The site on this target sets a mixed chemical problem. Its strands present a greasy, partly aromatic surface (W112, V114, V133, L135, L138, V140, Y144), but arginines such as R110, R115, R139 and R142 are threaded through it, and loops carrying P69, P108 and D33 lie at its edges. A binder has to bury hydrophobic side chains there without leaving the arginines and the exposed strand backbone poorly served.

The target is a DUF2147 domain-containing protein from Chloropicon, and its sequence may be one domain of the full protein: MLLATARTRLQQQHDDALVVRPGSIEGVWVPPDEESRVTIRRDGSGRFFGHISWLKDTSRAGQLDFRNPRRELRDRKLLGLPILVDFREDAGRRGRAKSLESGKIYDPARGWSVRGKLLLNEETDELRVEGWVGLGPLRVSRSYTWSRFKRTTKD

The binder is a 75-residue minibinder, and its starting sequence is the first baseline: DDEEEEFLAMFKEMSKSMPEDSKKQLRMLIKEAENVMKNPDGGEDEEERRKAFKRIIYALLAIIIANFQAGFIVR

Every verdict on binding below comes from a computed interface score, and the structures are models too; nothing here is measured.

In the starting model, helix 1 and helix 3 of the binder cover the strands. F7, F11 and M14 reach G134, L135, V133 and W112, while L61, I64, I65 and F68 line the middle of the site. E6 pairs with R115, and the C-terminal loop follows helix 3.

Step 1 combines S to H at position 17, F to L at position 53 and L to Q at position 61. The trio is predicted to be damaging, so the baseline is unchanged. In the baseline, S17 on helix 1 hydrogen-bonds to the backbone of R110, F53 on helix 3 covers L135, and L61 on helix 3 sits against V133, L138, R139 and V140. The new contacts cannot be modelled with confidence. A polar amide at 61 probably suits that largely hydrophobic patch poorly, though the mutations are not separated.

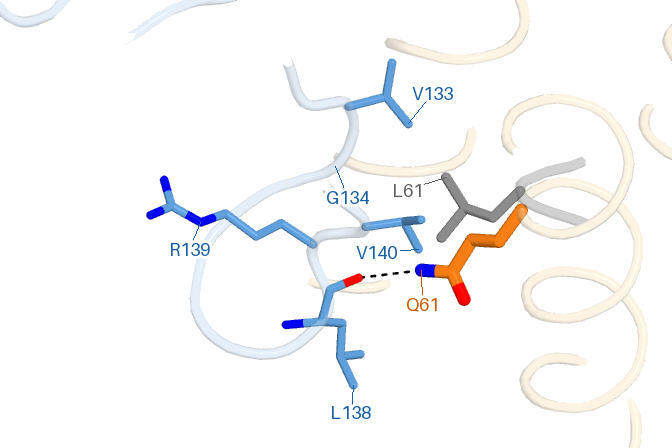
L61Q beside target residues V133, G134, L138, R139 and V140, with the old side chain gray, the new one orange and the target blue. These views use one predicted model apiece and draw its polar contacts as dashes; the discussion ignores those that don't recur across predictions.

Step 2 brings S to P at position 17, M to F at position 18, L to M at position 61 and R to L at position 75. Predicted binding is weaker, and the baseline stays. M18, in the loop after helix 1, rests on W112, and R75 at the C-terminus only grazes D33 and R60. No reliable model shows what replaces these contacts. One likely cost is at 17, where proline's side chain cannot make serine's hydrogen bond.

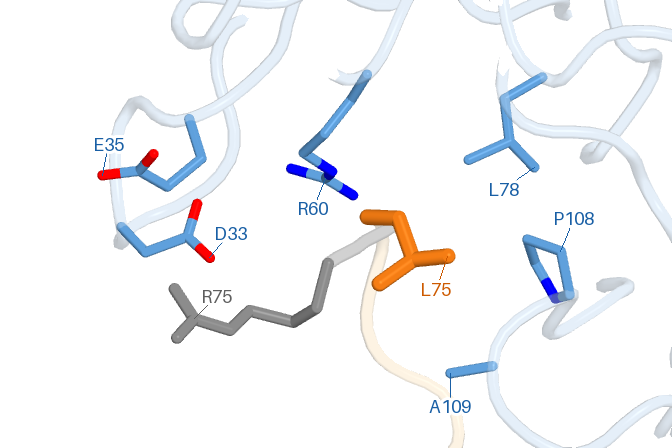
R75L near target residues D33, E35, R60, L78, P108 and A109.

Step 3 tests K to E at position 16, M to R at position 18 and F to V at position 53. This set is predicted to bind more weakly and is not kept. K16 on helix 1 lies against P69, M18 against W112 and F53 against L135. The new arrangement is again uncertain. Placing arginine at 18 may add positive charge close to the target's own R110, but the other two mutations could matter as much.

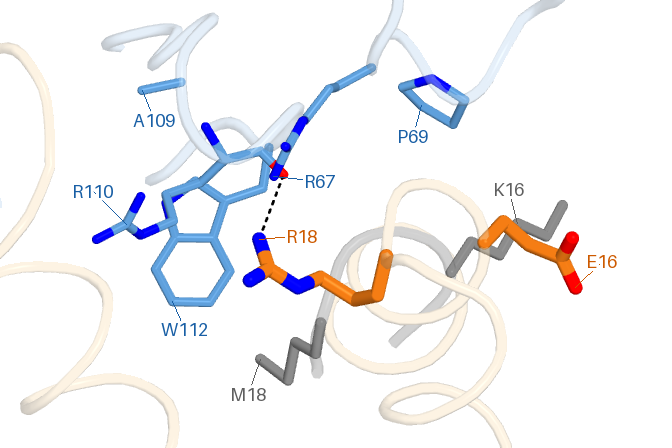
M18R and K16E near target residues R67, P69, A109, R110 and W112.

Step 4 pairs E to D at position 13 with K to R at position 54. Both are predicted to be tolerated, with binding about level, and the baseline remains. E13 on helix 1 merely brushes P69; D13 rests on it and forms a salt bridge with R70. On helix 3, R54 keeps K54's contact with L138. The binder shifts slightly in the model, F72 gains V114 and R142, and I64 loses V133, so gains and losses may offset each other.

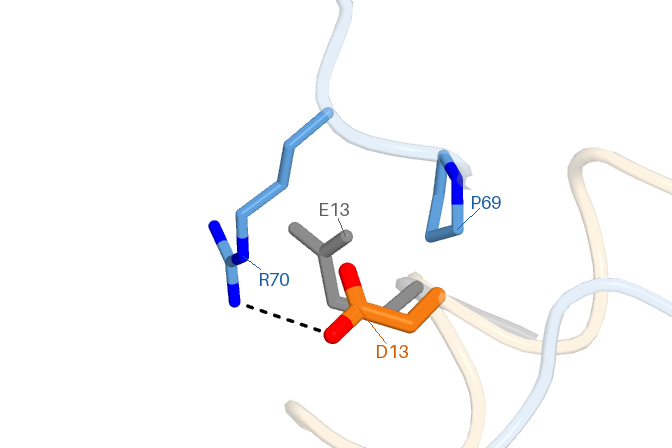
E13D beside target residues P69 and R70.

Step 5 joins S to Y at position 17, F to M at position 68 and F to W at position 72. Predicted binding is essentially unchanged, and the baseline is retained. Y17 gives up the hydrogen bond to R110's backbone but lies against R67 and R110. M68 on helix 3 keeps R142 and loses W112 and V114, while its backbone bonds to Y144. In the C-terminal loop, W72 trades a light touch on P108 for I105 and Y144. The larger aromatic at 72 perhaps compensates for the smaller contact at 68.

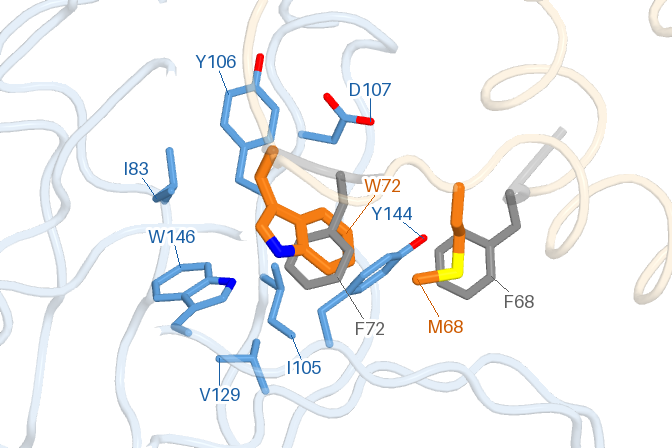
F72W and F68M near target residues I83, I105, Y106, D107, V129, Y144 and W146.

Step 6 comprises E to R at position 3, E to V at position 13, L to V at position 61 and A to I at position 70. Together they are predicted to be damaging, leaving the baseline as it was. E3 on helix 1 lies on L135, L61 fills the central patch, and A70, at the end of helix 3, only skims Y144. The model of the new contacts is not dependable. Valine is shorter than leucine and may fill the patch at 61 less fully, but the fault could lie with any of the four.

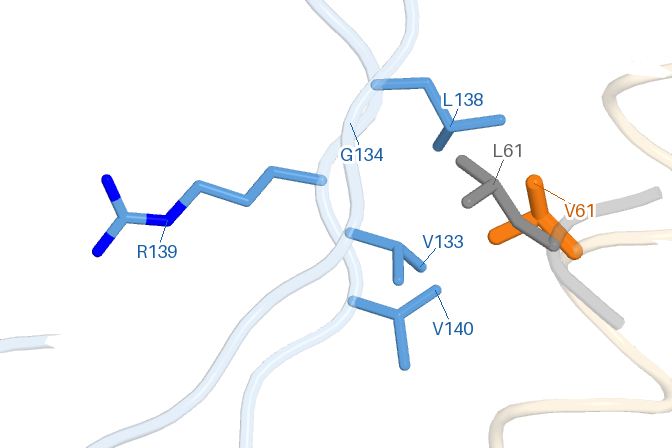
L61V beside target residues V133, G134, L138, R139 and V140.

Step 7 has M to L at position 14, M to F at position 18, F to T at position 68 and A to Y at position 70. The predicted result is weaker binding, and the baseline holds. M14 and M18 both cover W112, and F68 spans W112, V114 and R142. What the new side chains touch is unclear. Threonine is small and lacks an aromatic ring, so it probably cannot cover what F68 covers.

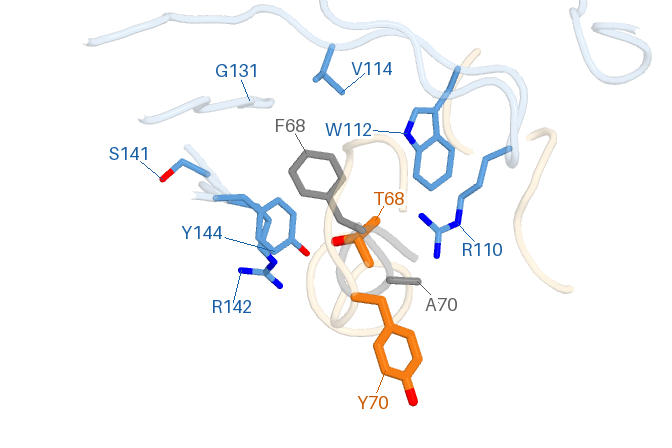
F68T and A70Y near target residues R110, W112, V114, G131, S141, R142 and Y144.

Step 8 applies E to A at position 3, F to Y at position 53 and L to M at position 61. The set is predicted to be tolerated, neither better nor worse, and the baseline stays. A3 hardly reaches L135, and Y53 leaves it altogether. M61 still covers V133, L138 and V140, adding G134 and losing R139. Since methionine is also long and hydrophobic, it may stand in for leucine here.

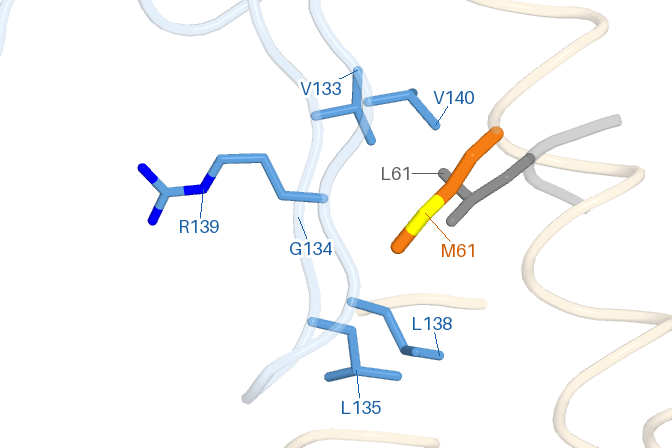
L61M beside target residues V133, G134, L135, L138, R139 and V140.

Step 9 makes S to N at position 17 and Y to R at position 58. The pair is predicted to be advantageous, and both mutations enter the new baseline. N17 preserves the side-chain hydrogen bond to R110's backbone. On helix 3, Y58 has no lasting contact with the target, whereas R58 lies along L138. That added contact is a plausible source of the gain, but the two mutations are not tested apart.

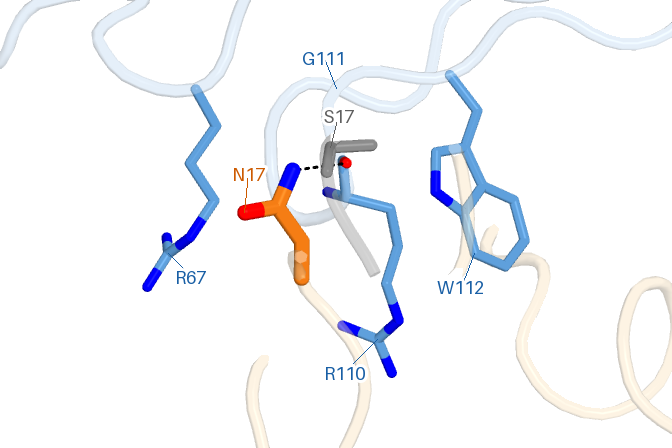
S17N near target residues R67, R110, G111 and W112.

Step 10 changes the C-terminal loop, V to F at position 74 and R to N at position 75. Predicted binding is about equal, so neither is carried forward. V74 only brushes R60, while F74 settles among S36, I52, L55, R60 and L78. N75 gains a backbone hydrogen bond to R110. The binder also shifts, and L61 and I65 each lose neighbors, which may cancel the loop's gains.

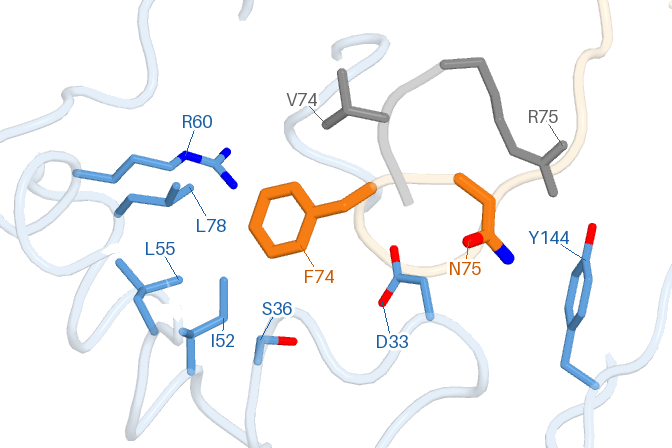
V74F and R75N near target residues D33, S36, I52, L55, R60, L78 and Y144.

Step 11 repeats those two, V74F and R75N, and adds N to L at position 67 and Q to D at position 69. Predicted binding is stronger, and all four join the baseline. L67 on helix 3 keeps its place on W112 and its backbone hydrogen bond to R110. D69 swaps a backbone hydrogen bond to D107 for a salt bridge with R142. In a shifted pose, F74 now meets I105, and N75 bonds to D33 backbone to backbone while touching Y144. Compared with step 10, the advantage appears only with the helix 3 mutations, and opposite charges at D69 and R142 may contribute.

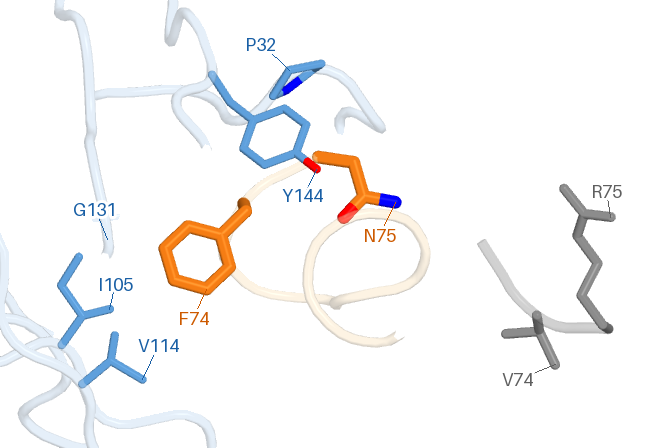
V74F and R75N near target residues P32, I105, V114, G131 and Y144, with the old binder laid onto the new pose.

Step 12 introduces F to L at position 7, K to I at position 16 and I to S at position 65. The combination is predicted to bind more tightly and becomes the baseline. L7 keeps G134 but loses L135. I16 rests on P69, which K16 no longer does in this baseline. S65 on helix 3 stays against V140 and hydrogen-bonds to R142 through both side chain and backbone. A small polar group beside an arginine may help, although the three effects cannot be divided.

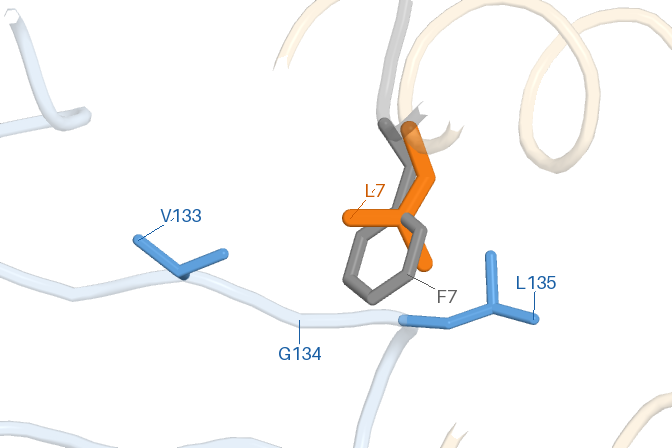
F7L near target residues V133, G134 and L135, with the old binder laid onto the new pose.

Step 13 places A to Q at position 70 and I to L at position 73. These are predicted to be advantageous, and both are kept. Q70 grazes R110 just as A70 does. In the loop, L73 holds I105, exchanges its side-chain contact with D107 for a backbone hydrogen bond to it, and adds Y144. The extra hydrophobic contact with Y144 may help, while position 70 shows no clear change.

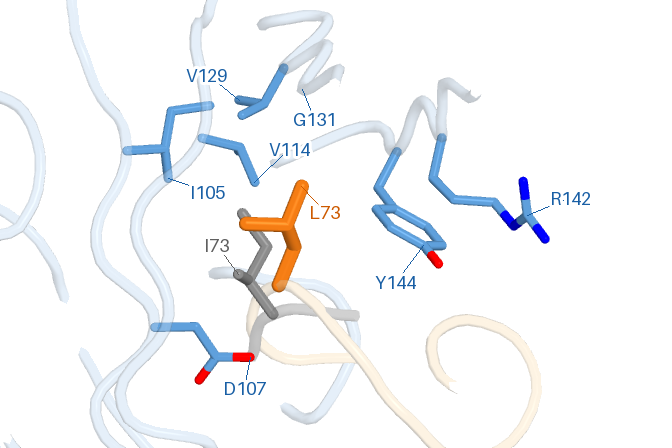
I73L near target residues I105, D107, V114, V129, G131, R142 and Y144.

Step 14 sets K to N at position 38 and L to V at position 67. Predicted binding barely differs, and the baseline stands. Position 38, on helix 2, has no steady target contact either way. V67 remains on W112 but loses the backbone hydrogen bond to R110, while N17 regains its own bond to R110's backbone. That exchange may explain the level result.

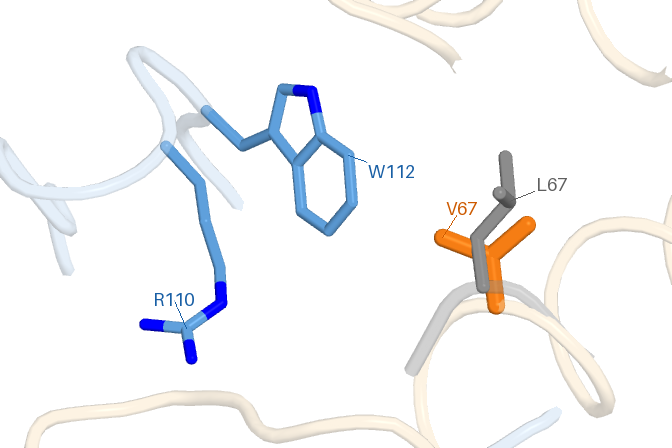
L67V beside target residues R110 and W112.

Step 15 contains E to V at position 3, L to M at position 7 and Q to I at position 70. It is predicted to be damaging, and the baseline is unchanged. V3 still only grazes L135, and M7 keeps G134 and L135. I70 even gains R142 and Y144. Elsewhere, however, the pose shifts: M14 loses its backbone hydrogen bond to W112, and S65 loses a hydrogen bond to R142. Those lost polar contacts may outweigh the gain at 70.

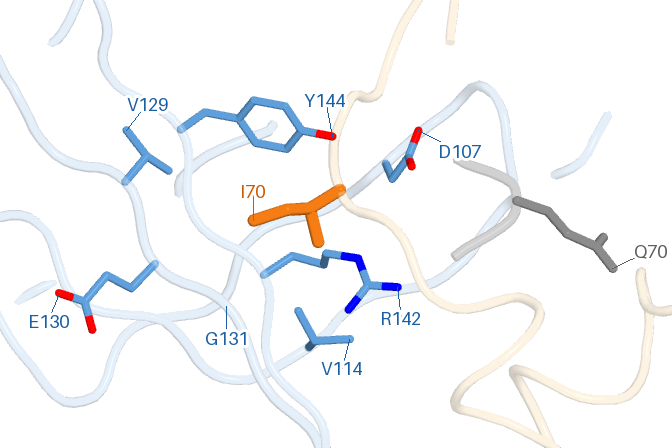
Q70I near target residues D107, V114, V129, E130, G131, R142 and Y144, with the old binder laid onto the new pose.

Step 16 couples M to V at position 14 with F to Y at position 53. Predicted binding is weaker, and neither is adopted. V14 keeps V133 but loses both W112 contacts, the side-chain one and the backbone hydrogen bond. Y53 loses a faint touch on L135. Valine's shorter side chain probably reaches less of the tryptophan, though Y53 changes at the same time.

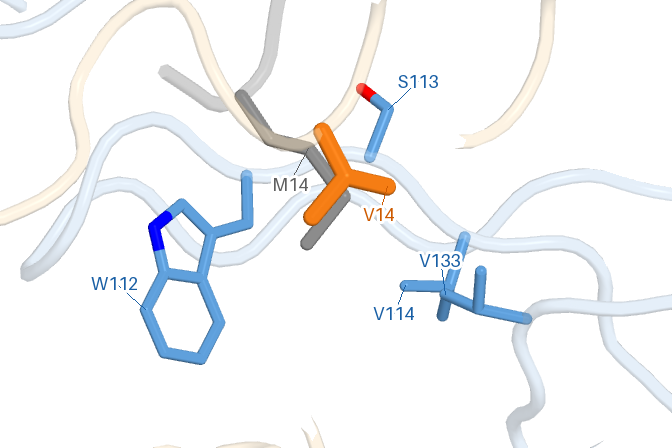
M14V beside target residues W112, S113, V114 and V133.

The best design overall is therefore the baseline set at step 13, predicted to bind far more strongly than the start. It carries F7L, K16I, S17N, Y58R, I65S, N67L, Q69D, A70Q, I73L, V74F and R75N: DDEEEELLAMFKEMSINMPEDSKKQLRMLIKEAENVMKNPDGGEDEEERRKAFKRIIRALLAIISALFDQGFLFN

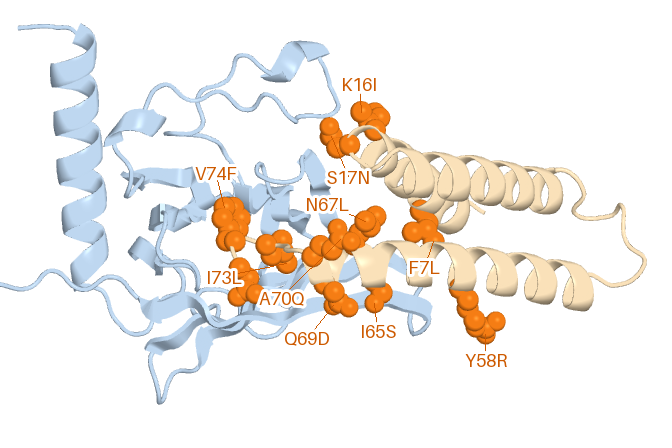
The whole final complex, with the target pale blue, the binder pale orange and the side chains that differ from the start shown as orange spheres.

What this target wants, as far as the predictions show, is a hydrophobic core with polar groups placed at its arginines and exposed backbone. In the core, L61 covers V133, L138 and V140, and F68 spans W112, V133, V140 and R142. Leucine is the favored choice at 61; methionine is level in one combination and worse in another, while the sets with glutamine or valine are worse. At 68, methionine is tolerated in company, but the set with threonine is not. M14 and M18 serve W112, and every set that replaces either is predicted to be weaker.

Around that core, polar groups earn a place where they have a partner: E6 with R115, D69 and S65 with R142, and a small hydrogen-bonding side chain at 17 near the backbone of R67 or R110. The C-terminal loop favors hydrophobic residues at 72, 73 and 74, facing I105, W112, Y144 and W146, yet F74 with N75 brings no gain until 67 and 69 also change.

The predictions advise against shrinking or polarizing the core, and against putting proline at 17 or arginine at 18. They also caution against judging a mutation by its own new contacts, since I70 gains neighbors in a set that is weaker overall. Most mutations are tested in groups, so these preferences remain provisional.